A nanobody against a peptidyl-prolyl cis-trans isomerase

A tryptophan stands out from a short helix of this peptidyl-prolyl cis-trans isomerase, offering a broad aromatic face and a ring NH that can donate a hydrogen bond. Nearby lie a lysine, an arginine and a stretch of loops rich in small residues. The structures and outcomes described here all come from computation, and none has been measured.

Target: MADTQAILKTNRGDITINLFPDHAPETVDNFTGLAEGTKSYDAGNGRTGPFYDGLGFHRVISGFMIQGGCPLGTGTGGPGYTFKDEVNSGLVFDKPYLLAMANAGPGTNGSQFFITVGATSWLNGKHTIFGEVADQAGRDVVDAIATTATGPGDRPVEPVVIESVQVVR

Starting nanobody: QVQLQESGGGLVQAGGSLRLSCAVSGITVSSANMYWYRQAPGKQRELVAIIDSDGETYYADSAKGRFTISRDNTKNTVYLQMDNLKPEDTAVYYCNADLGMLSYWGQGTQVTVSS

In silico complex, binder last:
């Protein structure tokens, strides 16, 4: 029934994600609207259209997660607004390959998200979980990104770029 | 500016103990999730221990029962007590402060465990 997917088409391969609109309806609506360019935003840099196109995974920590979706590529950017957490769904960080919102504390969700590569139970109740990687091919791509060489600030030495995001309903 | 400085590494014989320190400036340690990672030559960096902003602790399987993470908010410092050390614990140990969307790393401290 909740068959909404996002395909992150990256320069390292495609990551197909099952989204959880029943568990995190506002978060999924925000993500898909930004991805398709149908949600109004102000990234502070003149960006228009599909929000995630050309953005990267700017912070990668092997054994933990890969994080992207910052319009400035620095971890400091967002869509010009914030919205509430959806953490009362019963979902917990008990397995890898979960998709969740990055934030700077309660109620500060914007555009940034991360995909886990291990169980991260210390994040329970602090980050909205709104999807999971759908298949082994996507999990292999996530693992390859998570182990890419990084420099200062956990930034991939070779950029990992989200070329586009396809929403499948 | 945020700085993390690890200390307390060194050479120790198997079965011994070391206490690592991470002195933090520019942020308050209780405002971050604080991590210890390690990286052995030729290996990927791996998580060792976490103390989250609420003071709850978590350990990798390789560290459970032997390592203890703690913090002293008055000294703005995080510690890793390492007991019953084994040669496979030989690595550079790094402190990391994670503020959610930003994180900061120390320079690392070498731990060498001789057999």
């Amino acid at each position: 029934m909740a068959d909404t997917q996002a395909i992150l088409k990256t320069n390292r391969g495609d990551i197909t994600i099952n989204l959880f609109p029943d568990h995190a309806p506002e978060t999924v609506d925000n993500f898909t609207g930004l991805a398709e360019g149908t949600k109004s935003y102000d990234a502070g840099n003149g960006r228009t259209g599909p929000f995630y196109d050309g953005l990267g995974f700017h912070r990668v920590i092997s054994g933990f997660m890969i994080q992207g979706g910052c319009p400035l590529g620095t971890g400091t950017g967002g869509p010009g607004y914030t919205f509430k957490d959806e953490v009362n769904s019963g979902l917990v960080f008990d397995k890898p390959y979960l998709l969740a919102m990055a934030n700077a504390g309660p109620g500060t969700n914007g555009s940034q998200f991360f995909i886990t590569v291990g169980a991260t139970s210390w994040l329970n109740g602090k980050h909205t979980i709104f999807g999971e990687v759908a298949d082994q091919a996507g999990r292999d791509v996530v693992d390859a990104i998570a182990t890419t060489a990084t420099g200062p600030g956990d930034r991939p030495v070779e950029p990992v770029v989200i070329e586009s995001v396809q929403v499948v309903r | 500016q945020v700085q993390l400085q690890e200390s307390g590494g060194g050479l120790v014989q198997a079965g011994g103990s070391l206490r690592l320190s991470c002195a933090v400036s520019g942020i308050t340690v209780s405002s971050a999730n604080m991590y210890w990672y390690r990286q052995a030559p030729g290996k990927q960096r791996e998580l060792v221990a976490i103390i989250d902003s609420d003071g709850e602790t978590y350990y990798a399987d390789s560290a459970k029962g032997r390592f203890t993470i703690s913090r002293d908010n008055t000294k703005n410092t995080v510690y890793l007590q390492m007991d019953n050390l084994k040669p496979e614990d030989t690595a550079v140990y790094y402190c990391n402060a994670d503020l959610g969307m930003l994180s900061y790393w120390g320079q690392g401290t070498q731990v060498t465990v001789s057999s």

Numbering runs sequentially along each chain, without an antibody scheme. At the outset, the nanobody's Tyr35, Leu47, Ile50 and Tyr58 surround that tryptophan, Trp122. Its Asp52 and Asp54 pair with target Lys126, and its Asp98 with target Arg59. Each candidate is compared with the parent sequence, the best design up to that point.

Y58H, in CDR2, is predicted to be neutral. Histidine rests against target Trp122 as tyrosine did, suggesting that a smaller ring can serve here. Elsewhere, binder Gln44 gains a hydrogen bond to the backbone of target Thr147, while binder Ser103 loses one to target Asp154. The parent is kept.

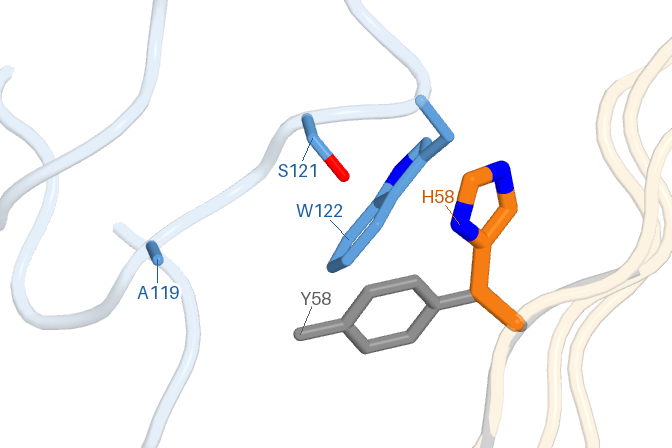
Y58H beside target Ala119, Ser121 and Trp122, with the old side chain gray, the new one orange and the target's residues blue. Each close-up shows one of several predicted models, with close polar atoms joined by dashes; some don't hold up in repeat predictions, and the text doesn't count them.

With Y35S/I50T, the modelled interaction gets weaker. In the parent, CDR1 Tyr35 lies against target Phe64 and Trp122 and hydrogen-bonds to the latter, which CDR2 Ile50 also touches. The candidate has no reliable placement. Two small polar residues probably cover the indole poorly, though their effects cannot be separated.

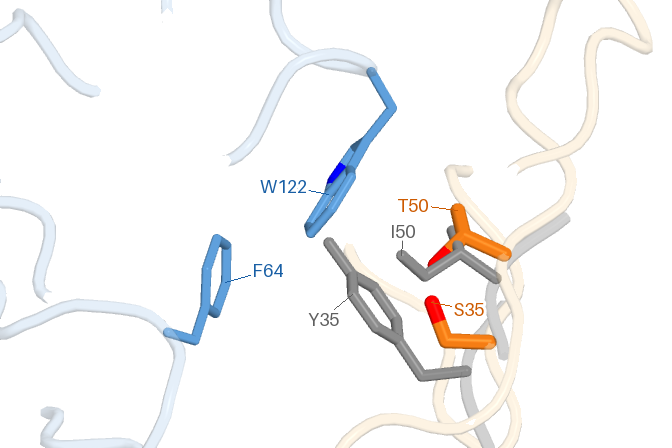
Y35S/I50T with target Phe64 and Trp122.

Y35F/G100L/L102G comes out far behind in the prediction, with no dependable binding geometry. It removes the hydroxyl that lets Tyr35 hydrogen-bond to target Trp122, adds bulk at CDR3 Gly100 near target Arg59 and Gln67, and strips away the leucine that lay on target Gly75 and Thr76. Any of these could be responsible.

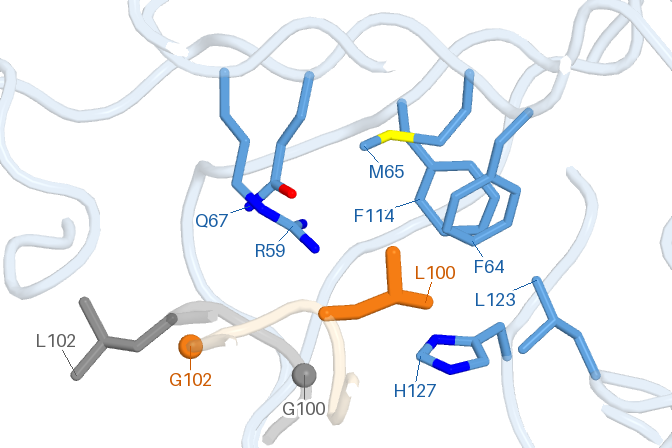
G100L/L102G among target Arg59, Phe64, Met65, Gln67, Phe114, Leu123 and His127.

L102W, in CDR3, leaves the predicted interaction about the same. The leucine's packing on target Gly75 and Thr76 gives way to a tryptophan that only grazes Arg59 and Gly75. The position seems to have room for a large ring but little use for it, and leucine stays.

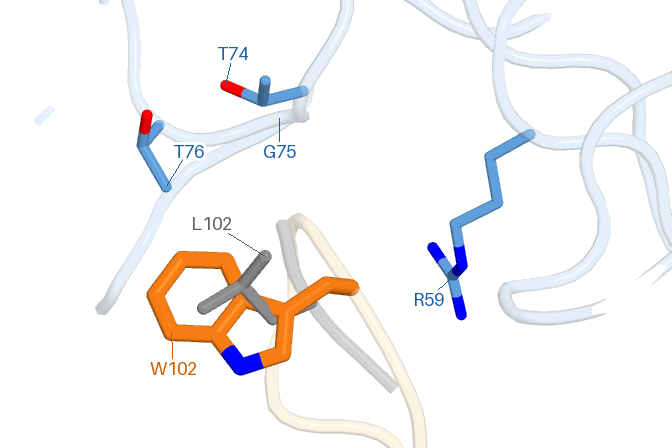
L102W near target Arg59, Thr74, Gly75 and Thr76.

S103G is also computed to be neutral and is not adopted. This CDR3 serine gives up hydrogen bonds to target Arg59 and Asp154, and the loop's contacts shift. Binder Gly100 gains a backbone hydrogen bond with target Asn103, while binder Met101 leaves Asn103, Ala104 and Gln112 for Phe64 and a backbone bond to Arg59. Gains and losses may roughly cancel.

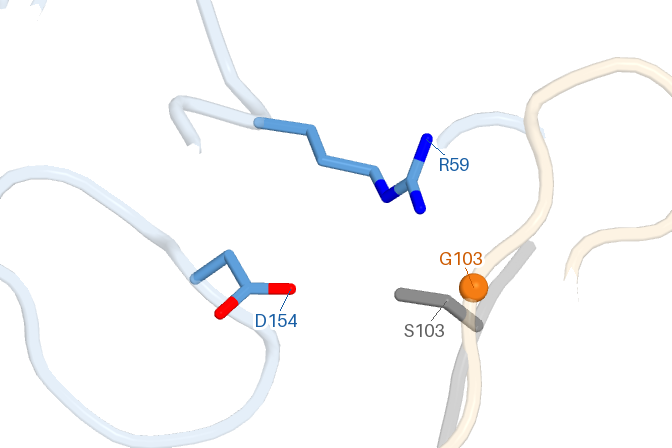
S103G with target Arg59 and Asp154.

D52H/L102F is a much poorer predicted binder, and its position on the target is uncertain. CDR2 Asp52 had formed a salt bridge with target Lys126, which a largely uncharged histidine cannot reproduce, and Leu102 had covered target Gly75 and Thr76. Since tryptophan is tolerated at 102, size alone there is an unlikely explanation.

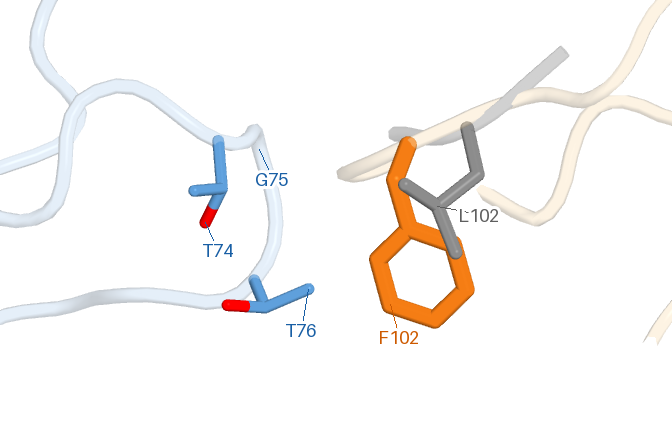
L102F beside target Thr74, Gly75 and Thr76.

S103Q is computed to be unfavorable. Glutamine keeps a hydrogen bond to target Arg59 and leans against it, but the serine's bond to target Asp154 is gone. Glycine lost that bond without penalty, so the greater length of glutamine may be the real difficulty.

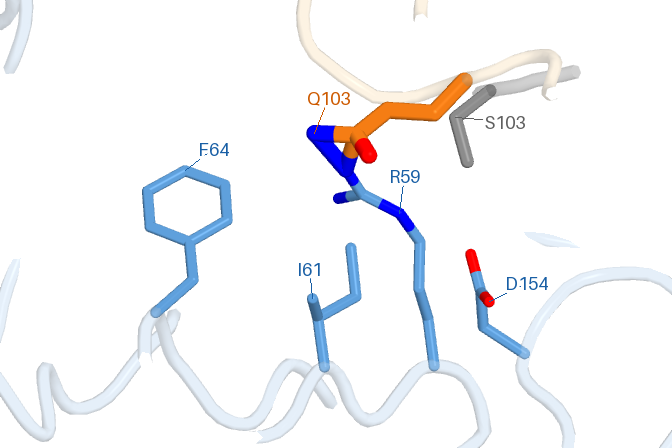
S103Q near target Arg59, Ile61, Phe64 and Asp154.

L99Y, in CDR3, is predicted to be deleterious. Leucine only brushes target Asn103 and Ala104, yet with tyrosine the complex no longer takes a well-defined form. The contacts do not explain this; an effect on the loop's own shape is possible.

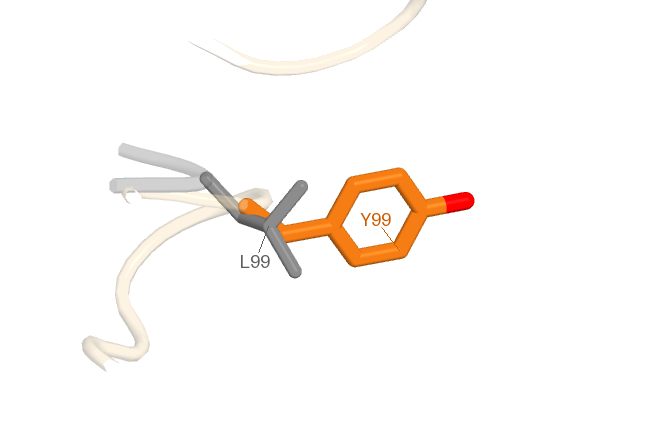
L99Y, with no target residue close enough to be drawn.

M101L comes out ahead in the prediction and becomes the parent sequence. Like methionine, this CDR3 leucine nestles against target Ala102, Asn103, Ala104 and Gln112, and its backbone now hydrogen-bonds to Gln67 and to the backbone of Asn103. A shorter, branched side chain may seat the main chain closer to these polar partners while filling the same recess.

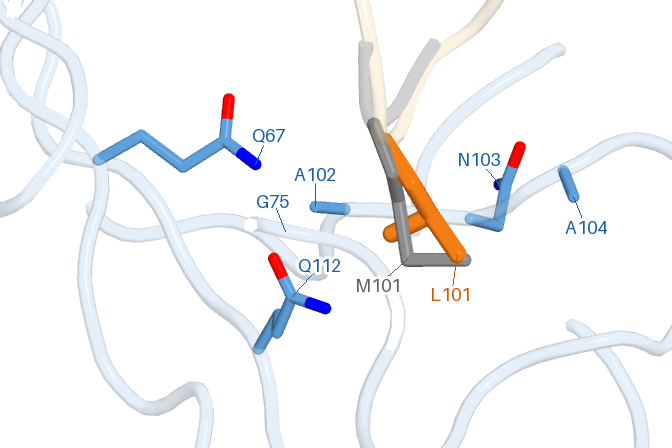
M101L among target Gln67, Gly75, Ala102, Asn103, Ala104 and Gln112.

For D98H/G100V/L102F, the modelled interaction gets much weaker and no trustworthy arrangement emerges. All three substitutions lie in CDR3. They remove the carboxylate paired with target Arg59, put a branched residue where glycine skimmed the target, and replace the leucine on target Gly75 and Thr76. Lost charge pairing and crowding are both plausible causes.

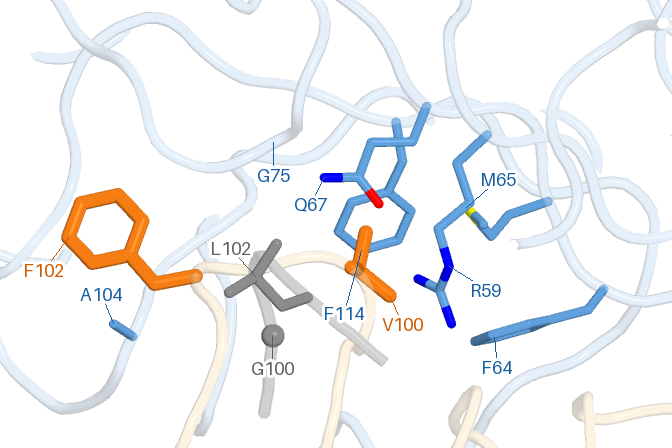
G100V/L102F with target Arg59, Phe64, Met65, Gln67, Gly75, Ala104 and Phe114.

G100K is computed to be strongly unfavorable, leaving the docking unresolved. Glycine makes only glancing contact with target Arg59, Gln67, Ala102 and Asn103, but light contact need not mean spare room. Lysine brings bulk and a positive charge near the arginine, and the loop may also need backbone angles that come easily only to glycine.

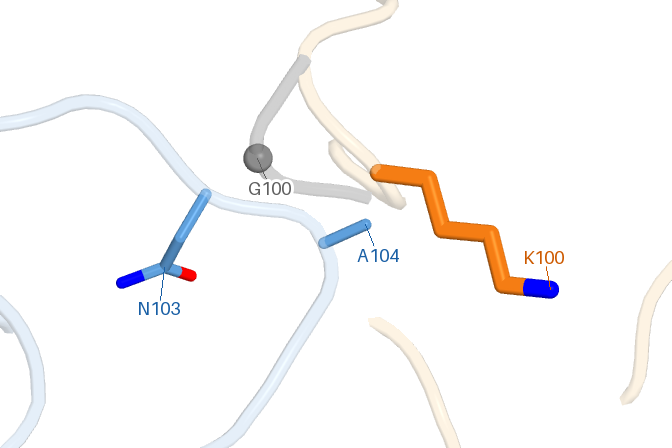
G100K laid onto the earlier design's pose, near target Asn103 and Ala104.

Y58M falls far behind in the prediction. The tyrosine ring lay against target Trp122, whereas the methionine candidate cannot be placed with any certainty. Given that histidine was tolerated, this position appears to need a flat ring more than a merely hydrophobic chain.

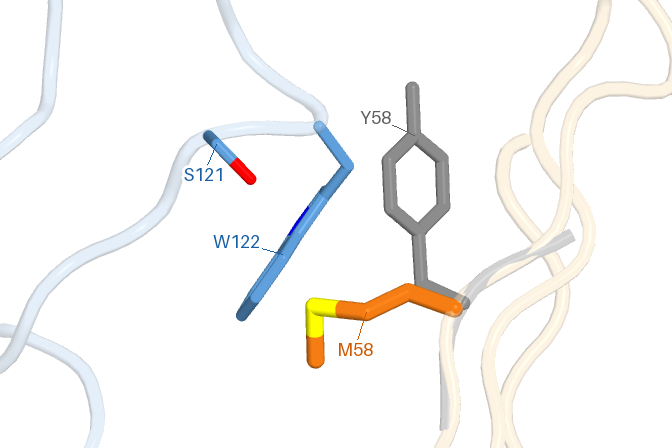
Y58M laid onto the earlier design's pose, beside target Ser121 and Trp122.

Y58F/S103G is predicted to be strongly deleterious, without a convincing bound structure. Phenylalanine preserves the ring that met target Trp122, dropping only its hydroxyl, and glycine forfeits the serine's hydrogen bond to target Arg59. S103G alone was neutral in an earlier parent, and these contacts do not account for so large a loss.

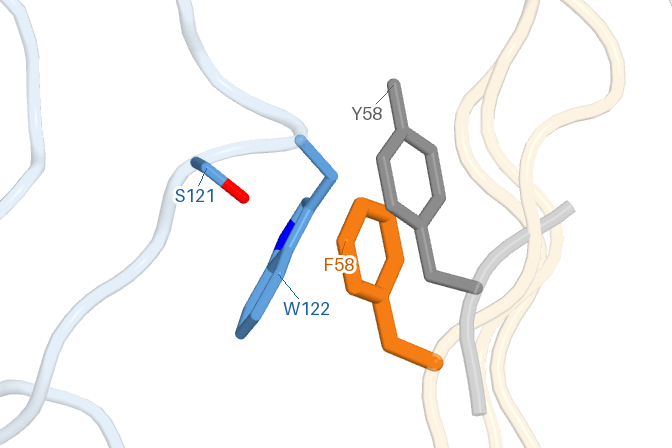
Y58F beside target Ser121 and Trp122.

N33F/S53D is a better predicted binder and is carried forward. In CDR1, an asparagine that hardly reached the target becomes a phenylalanine pressed against Trp122 and Lys126. In CDR2, the serine's hydrogen bond to Lys126 becomes a salt bridge. Both suit their partners chemically, though neither is tested alone. The gain comes despite binder Leu101 losing its backbone bond with target Asn103.

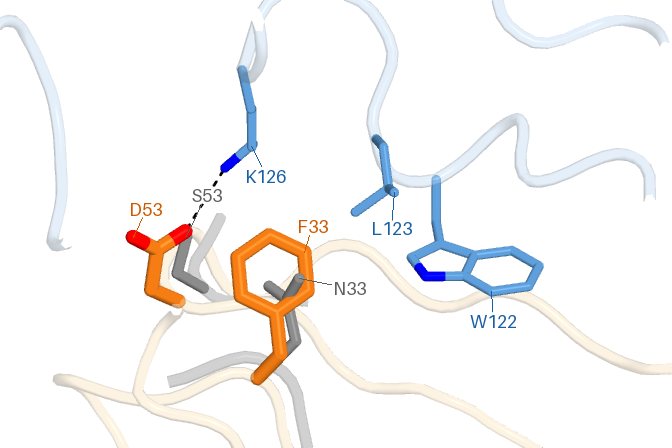
N33F/S53D with target Trp122, Leu123 and Lys126.

L99F/G100M/S103G comes out behind in the prediction. Phe99 stays as peripheral as leucine was, Met100 reaches target Leu123 and His127, and Gly103 gives up the hydrogen bonds to target Arg59 and Asp154. The methionine's new packing is not enough to carry this set of CDR3 substitutions.

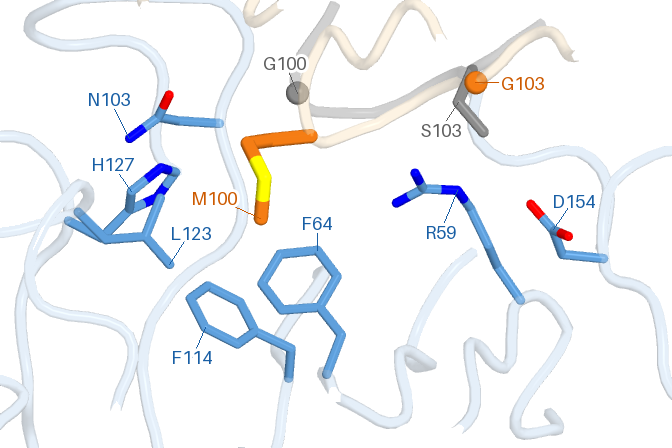
G100M/S103G among target Arg59, Phe64, Asn103, Phe114, Leu123, His127 and Asp154.

With D52I/Y58F/S103G, the modelled interaction gets stronger, and all three substitutions enter the parent sequence. Position 52 trades its salt bridge with target Lys126 for hydrophobic contact with Trp122, and Phe58 keeps a ring on that tryptophan. Gly103 loses the serine's hydrogen bonds, binder Asp54 parts from Lys126, and binder Leu101 regains a backbone bond to target Gln67.

Y58F/S103G fared badly before, so context matters. Ile52 may make the difference, but the parent has also acquired Phe33 and Asp53, and the latter may free position 52 from pairing with the lysine.

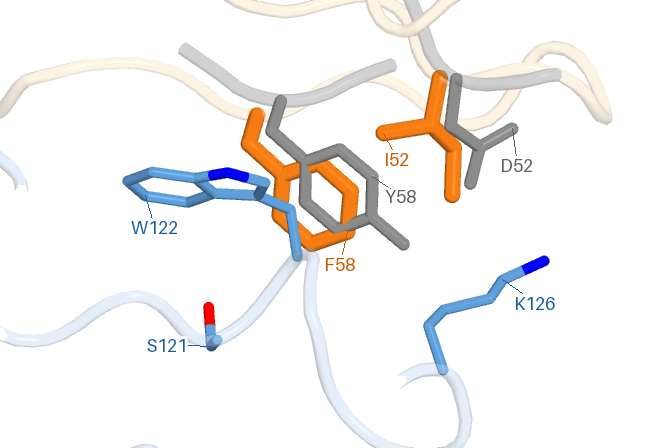
Y58F/D52I near target Ser121, Trp122 and Lys126.

Y35W is a far poorer predicted binder and yields no credible complex. Tyrosine both packs against target Trp122 and hydrogen-bonds to it. The wider indole lacks the hydroxyl and probably cannot fit the same space, so Tyr35 is retained.

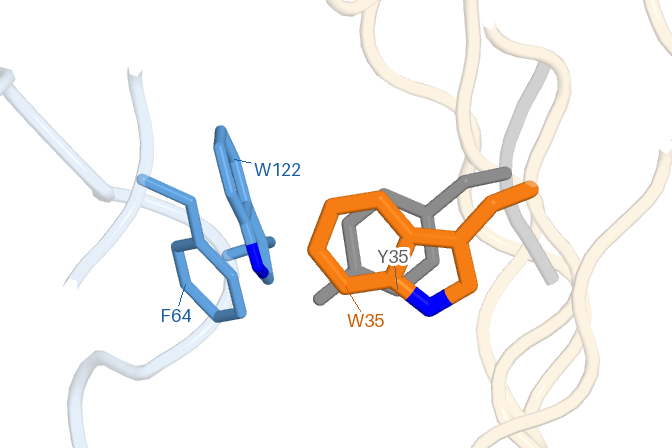
Y35W with target Phe64 and Trp122.

The best design overall carries N33F/D52I/S53D/Y58F/M101L/S103G. It comes out far ahead of the starting nanobody in the prediction, and its interface is modelled with confidence.

Final nanobody: QVQLQESGGGLVQAGGSLRLSCAVSGITVSSAFMYWYRQAPGKQRELVAIIIDDGETFYADSAKGRFTISRDNTKNTVYLQMDNLKPEDTAVYYCNADLGLLGYWGQGTQVTVSS

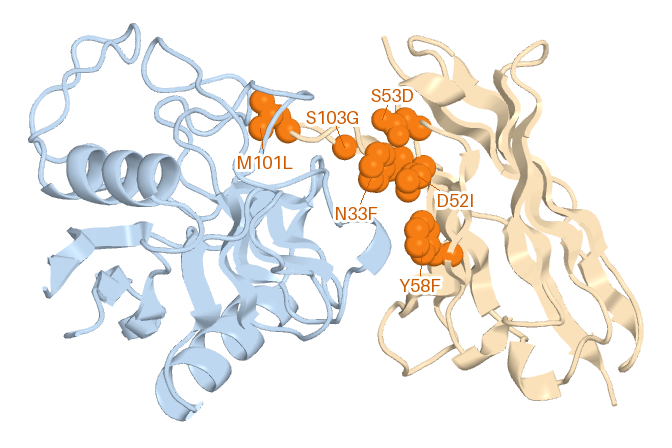
The whole final complex, with the target pale blue, the binder pale orange and the side chains that differ from the start as orange spheres.

The predictions favor, above all, a close hydrophobic enclosure of target Trp122, built from binder Phe33, Tyr35, Leu47, Ile50, Ile52 and Phe58. Position 35 is best left as tyrosine, which supplies both packing and a hydrogen bond. Position 58 appears to want an aromatic ring, with phenylalanine succeeding only in the right company.

Around this core, the favored design places carboxylates against the target's positive charges, Asp53 at Lys126 and Asp98 at Arg59, while framework Gln44 and Trp105 hydrogen-bond to target Ser62 and Asp154. In CDR3, the predictions prefer leucine at 101 for the recess formed by target Ala102, Asn103, Ala104 and Gln112. Leucine suffices at 102, and a small residue suits 103.

They disfavor tryptophan at 35, methionine at 58, glutamine at 103 and aromatic rings at 99. Every candidate that replaces Gly100 also falls behind, although only lysine is tested alone, so glycine is the safest predicted choice there.